Engineer: This site mixes charged side chains with exposed hydrophobic ones, so a binder has to cover the greasy parts without stranding the charges. It belongs to a diguanylate cyclase from Campylobacter concisus, and the binder is a nanobody.

Target: MEEKEMAKNILNHDPLTGLLNRASMQQILNQKELYENRDFAIVMCDIDNFKKINDTYGHSAGDAVLKSLSGIFKSTFRDEDRVARFGGEEFLAVVTGIKKDAAVNVVERVRETLNKNIVEFENIKINATMTFGVVAHDGTGEFSLEKMIKQADELLYVGKRNGKNIVMSADYDPKG

Starting binder: EVQLVESGGGLVQAGGSLRLSCVASGIRLRYHVTAWYRQPPGNERDWVATIYNRITAYADSVKGRFTVSRDNAKNTLYLQMNSLEPEDTATYYCWDYRNDIWGQGTLVTVSS

Modelled complex:
Amino acid sequence: MEEKEMAKNILNHDPLTGLLNRASMQQILNQKELYENRDFAIVMCDIDNFKKINDTYGHSAGDAVLKSLSGIFKSTFRDEDRVARFGGEEFLAVVTGIKKDAAVNVVERVRETLNKNIVEFENIKINATMTFGVVAHDGTGEFSLEKMIKQADELLYVGKRNGKNIVMSADYDPKG
Amino acid sequence: EVQLVESGGGLVQAGGSLRLSCVASGIRLRYHVTAWYRQPPGNERDWVATIYNRITAYADSVKGRFTVSRDNAKNTLYLQMNSLEPEDTATYYCWDYRNDIWGQGTLVTVSS
């Protein structure tokens, strides 16, 4: 009987969105052997103007946005991809077996789907957008998942300053 | 031990130009997200421009008048300010995102 499997799912997933939680994603990231000699990308994602959404419409509206976004993540990322709620409005995805341009195409589909999505909550209509930072690597040589996440976070910041609602991407820079 | 040092501020007439410099030590600007902010007298710091690699972004109030650039050999960030207006009067700071380090600032005063 696998009541233990149900308990593990509760421990490994964010209760609001059903995505992986931060701790589970960190364990996946710590398994460096999954990435050695493989194409992969780290994707940092952040909801644009989420504080304003919460301040204007209340936290329940913000929760509805998070739920709607997680549905788009689940329907757009592949089964082998890993997606987590990494912070309150922050998400991290790991995509394997694909190069930078393909990872960007996946993320662009998420972004475009969000642009068309209207979150309806108690007669309120909300159109939320998201900004993304994508860092790709082929798993060769010395690399650090921590540095890749940092570089993805830096790209995300630049995207937010460059108008938001954008995908920024780069190859991993071991010097950076 | 990361340091950012701004220079090039001063008094300039409206319509004039000025170039600010920010010399960095302890980091290689080539690999960092860096930015210019400004603090008008009696106000909060406002974002002006950001540069990362060759990607730049500007606040709406300065687009077309200001240009951020970087000289990797000199490890120096620049802000070229053209068509200056009295509203551009502020202390200008450079900032490094990764380390959350600010320079000491350089004062720009634009007179009518």

Analyst: All structures and outcomes here are computed, and experiments could disagree. Numbering runs sequentially along each chain, not by an antibody scheme; every residue we discuss from 150 upward is the target's, and the rest are the binder's.

Engineer: Does asparagine in place of Arg98, in CDR3, strengthen binding?

Analyst: No, predicted binding gets far weaker. Arg98 forms a salt bridge with the target's Glu154 and a hydrogen bond to the Gly176 backbone. With the shorter, neutral asparagine, no reliable pose emerges.

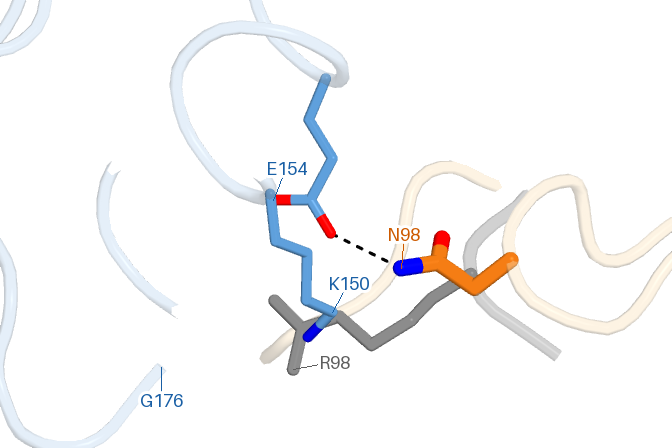
Asparagine in place of Arg98 near Lys150, Glu154 and Gly176, with the old side chain gray, the new orange and the target's residues blue. In every panel, a dashed line is a polar contact in that particular model; the description keeps to bonds found in a majority of the models.

Engineer: Does arginine in place of Asn53, in CDR2, compromise recognition?

Analyst: No, predicted recognition improves. Asn53 has no steady contact, whereas arginine hydrogen-bonds to Gln151 and the Asp171 backbone, probably thanks to its reach. Neighbouring Tyr52 also gains packing and a hydrogen bond with Glu154. This becomes the best design so far, and we build on it.

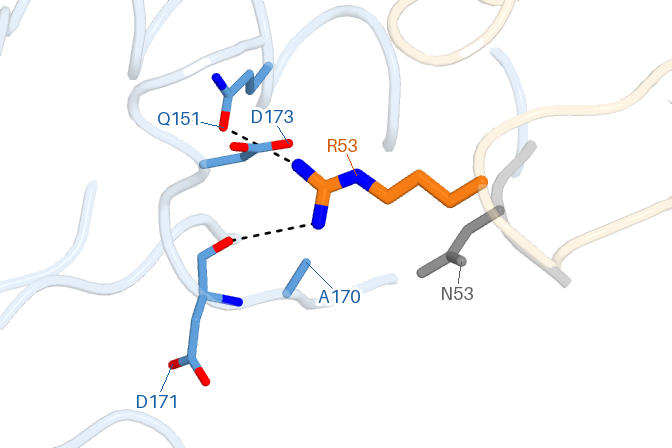
Arginine in place of Asn53, with Gln151, Asp171 and Asp173.

Engineer: True or false: threonine in place of Tyr52 would outperform the best design so far.

Analyst: False, it is predicted to underperform badly. Besides bonding to Glu154, Tyr52 rests against that residue, Leu155 and Val158 on a target helix. Threonine is probably too small to cover this patch, and the design has no dependable placement.

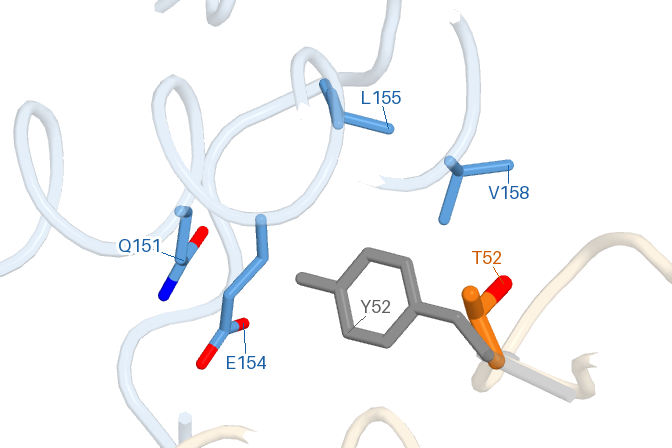
Threonine in place of Tyr52, with Glu154, Leu155 and Val158.

Engineer: How does isoleucine in place of Trp95, in CDR3, affect the bound state?

Analyst: The modelled bound state is greatly destabilised. Trp95 lies against the target's Tyr157, and with isoleucine the pose becomes uncertain. Hydrophobicity alone seems a poor substitute for a broad aromatic face.

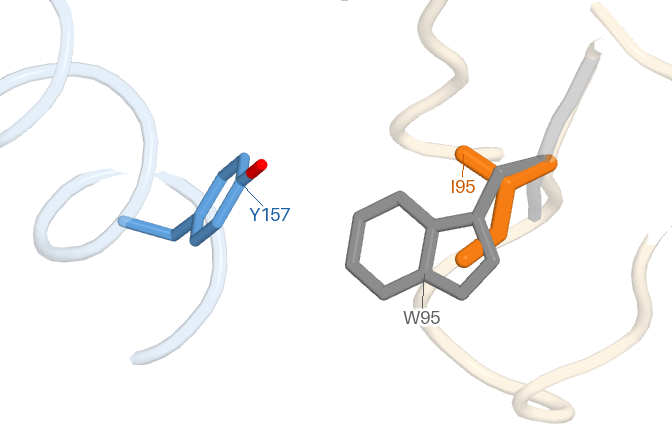
Isoleucine in place of Trp95 beside Tyr157, overlaid on the earlier design's pose.

Engineer: Do tyrosine in place of Thr56, in CDR2, and glutamate in place of Arg98 strengthen binding?

Analyst: No, predicted binding falls sharply. Position 56 only grazes Asn162 either way. In the best design so far, Arg98 lies against the like-charged Lys150 while pairing with Glu154; glutamate replaces that pairing with two neighbouring negative charges. Repulsion is the likely culprit, though the mutations aren't separated.

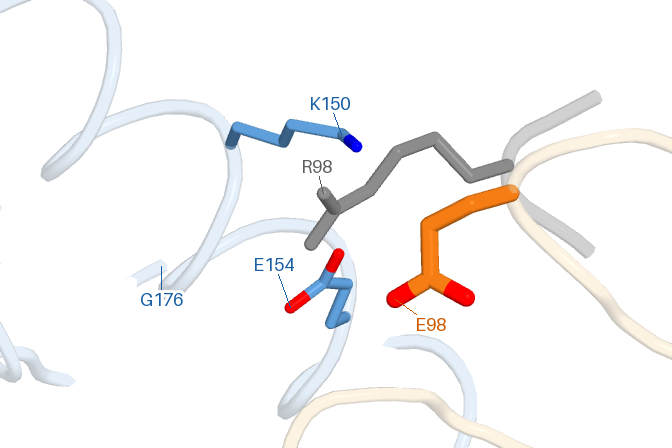
Glutamate in place of Arg98, with Lys150, Glu154 and Gly176.

Engineer: Do tryptophan in place of Tyr52 and lysine in place of Arg98 compromise recognition?

Analyst: Yes, severely, in the prediction. Tryptophan keeps Leu155 and Val158 but loses Glu154, and the binder's Ile55 comes off Val158. Lysine bonds to the Gly176 backbone but forms no salt bridge. Both positions let go of Glu154, so neither can be blamed alone.

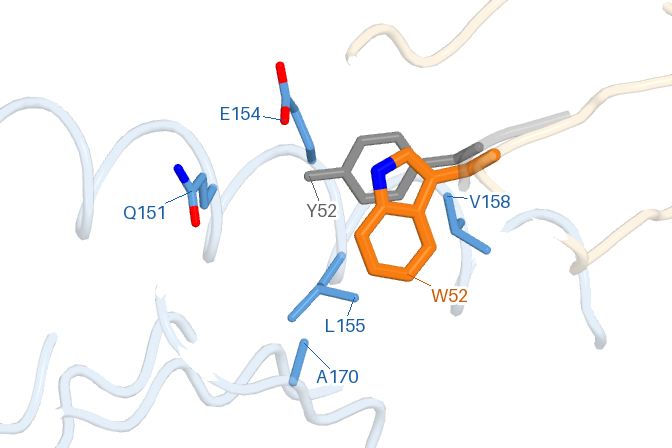
Tryptophan in place of Tyr52, with Glu154, Leu155 and Val158.

Engineer: True or false: glutamine in place of Tyr31, in CDR1, with methionine in place of Tyr52 would come out ahead.

Analyst: False, the pair is expected to underperform. Glutamine gives up Tyr31's contact with Lys175, keeps Gly176 and hydrogen-bonds to Asp173. Methionine retains Tyr52's packing without its hydrogen bond. The binder's Arg30 gains a salt bridge to Asp173, though close to positive Lys175, and Val33 loses Val158. The new polar contacts apparently don't cover the losses.

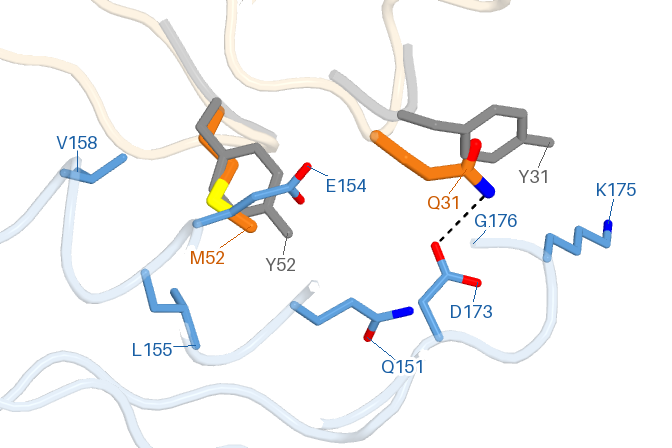
Glutamine in place of Tyr31 and methionine in place of Tyr52, with Glu154, Leu155, Val158, Asp173 and Lys175.

Engineer: What does histidine in place of Tyr52 do to the bound state?

Analyst: Its predicted stability is about the same. Histidine touches only Val158, but Arg53 trades its hydrogen bonds for a salt bridge with Asp173, and Arg98 bonds to the Gly176 backbone. Those shifts may compensate. The best design so far keeps tyrosine.

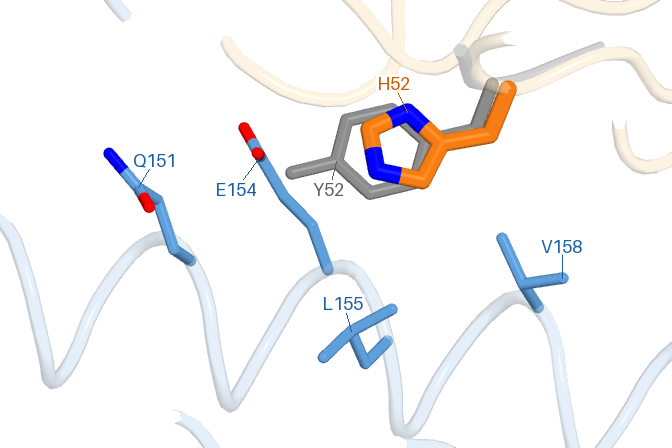
Histidine in place of Tyr52, with Glu154, Leu155 and Val158.

Engineer: Does glutamate in place of Tyr52 strengthen binding?

Analyst: No, computed binding is much weaker, with no trustworthy pose. An acid would sit beside Glu154, where tyrosine makes a hydrogen bond, and would presumably cover Leu155 and Val158 poorly.

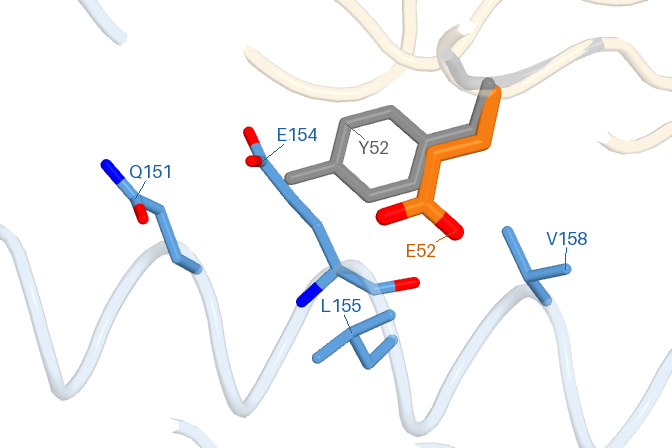
Glutamate in place of Tyr52 near Glu154, Leu155 and Val158, overlaid on the earlier design's pose.

Engineer: Does serine in place of Arg98 compromise recognition?

Analyst: Yes, predicted recognition suffers heavily. Serine still hydrogen-bonds to Glu154, but the salt bridge and the packing against Lys150 are gone. A small neutral donor seems insufficient here.

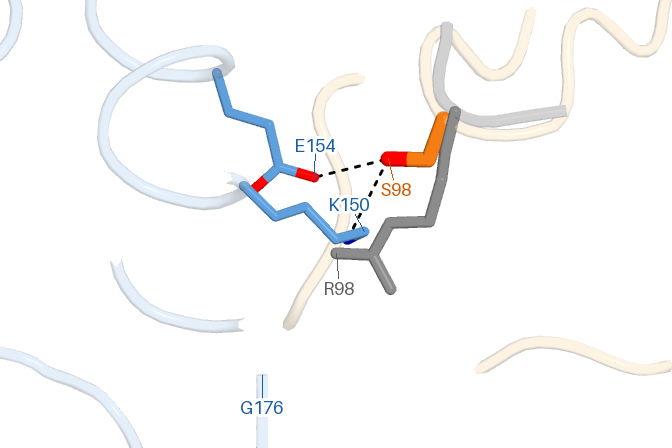
Serine in place of Arg98, with Lys150, Glu154 and Gly176.

Engineer: True or false: leucine in place of Tyr31 with alanine in place of Arg98 would beat the best design so far.

Analyst: False, it is predicted to fall far short. Leucine keeps Gly176 but loses Lys175, and alanine holds nothing steadily, although Arg30 picks up a salt bridge with Asp173. Losing Arg98 could account for this, so leucine's own effect is unclear.

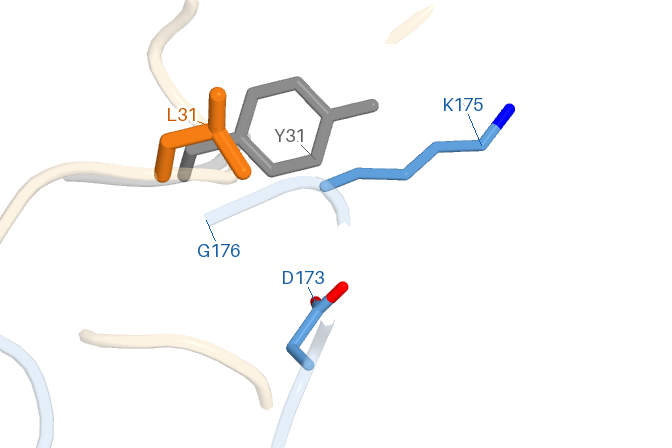
Leucine in place of Tyr31, with Asp173, Lys175 and Gly176.

Engineer: How do glycine in place of Arg53 and serine in place of Arg98 affect the bound state?

Analyst: It is strongly destabilised in the model. The arginines that hold Gln151, Asp171 and Glu154 are both removed, and no convincing pose remains. Serine at 98 is already very costly alone, so this says little about glycine.

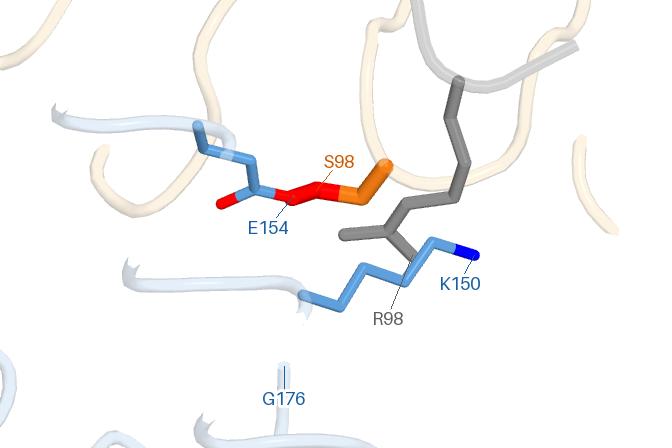
Serine in place of Arg98, with Lys150, Glu154 and Gly176.

Engineer: Does arginine in place of Tyr52 strengthen binding?

Analyst: No, predicted binding drops steeply. Arginine could in principle pair with Glu154, yet the design has no credible pose. Perhaps a flexible, charged chain cannot replace a ring against Leu155 and Val158.

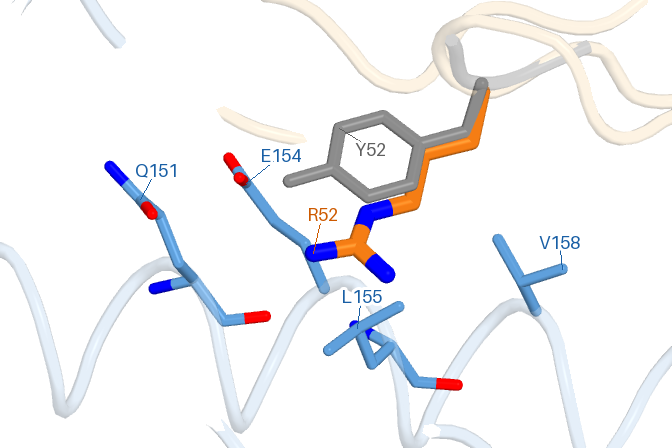
Arginine in place of Tyr52 near Glu154, Leu155 and Val158, overlaid on the earlier design's pose.

Engineer: Does serine in place of Arg53 compromise recognition?

Analyst: Yes, modelled recognition is poorer. The bonds to Gln151 and the Asp171 backbone vanish, as does Tyr52's bond to Glu154. This mirrors the gain over asparagine and suggests that Arg53 also helps position its neighbour.

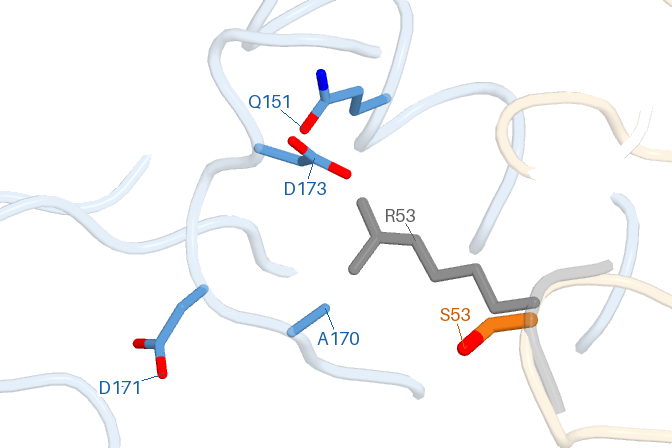
Serine in place of Arg53, with Gln151, Asp171 and Asp173.

Engineer: True or false: aspartate in place of Arg54 with valine in place of Ala57, both in CDR2, would outperform the best design so far.

Analyst: True, it is predicted to outperform it, and both mutations are kept. Position 54 has no steady target contact before or after, and valine meets Arg161 and Asn162 just as alanine does, so the contacts don't explain the gain. A snugger fit or the change in charge could contribute, but neither mutation is isolated.

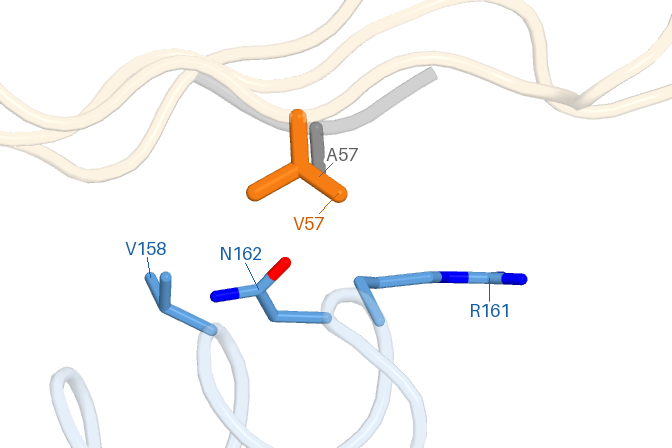
Valine in place of Ala57, with Val158, Arg161 and Asn162.

Engineer: What do serine in place of Trp95 and glycine in place of Tyr97, both in CDR3, do to the bound state?

Analyst: They are predicted to destabilise it greatly. Both rings lie against Tyr157, and Tyr97 also touches Glu154 and hydrogen-bonds to Asp153. Serine has no steady contact, and glycine merely brushes Tyr157. Val33 loses Val158 and Tyr52 its bond to Glu154, suggesting a wider loosening that a new salt bridge from Arg98 to Asp153 cannot offset.

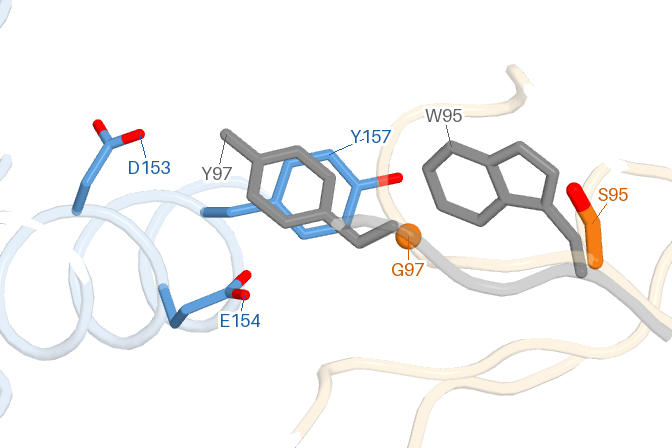
Serine in place of Trp95 and glycine in place of Tyr97, with Asp153, Glu154 and Tyr157.

Engineer: Which design is best overall?

Analyst: The one carrying Arg53, Asp54 and Val57. It is predicted to bind far better than the start, with a confidently modelled interface.

Final binder: EVQLVESGGGLVQAGGSLRLSCVASGIRLRYHVTAWYRQPPGNERDWVATIYRDITVYADSVKGRFTVSRDNAKNTLYLQMNSLEPEDTATYYCWDYRNDIWGQGTLVTVSS

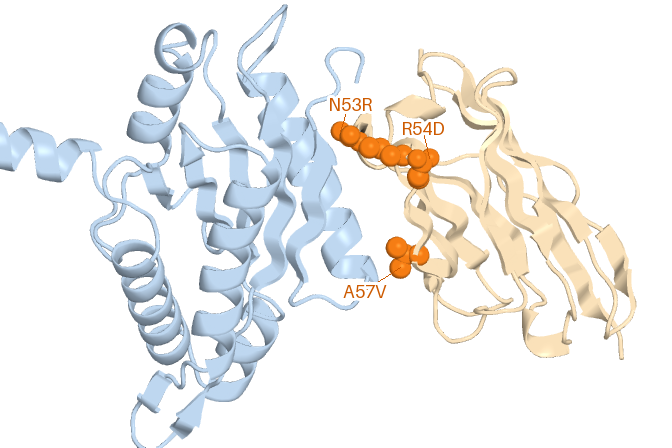
The final complex, with the target pale blue, the binder pale orange and side chains that differ from the start as orange spheres.

Engineer: So what does this target want from a binder?

Analyst: The predictions favor arginine at 98 to pair with Glu154, and a long hydrogen-bond donor, again arginine, at 53 for Gln151 and the Asp171 backbone. They favor tyrosine at 52 over Glu154, Leu155 and Val158, with histidine tolerated, and aromatic rings against Tyr157, supplied by Trp95 and Tyr97. Asp54 and Val57 are favored as a pair.

Around that core, Tyr31 covers the target's terminal loop, Val33 meets the helix, Ile55 touches Met168, and framework residues Tyr37 and Trp47 hold Arg161, though none of these is varied alone. The predictions argue against replacing Arg98, putting a short side chain at 53, using a small or charged one at 52, or stripping the rings away from Tyr157.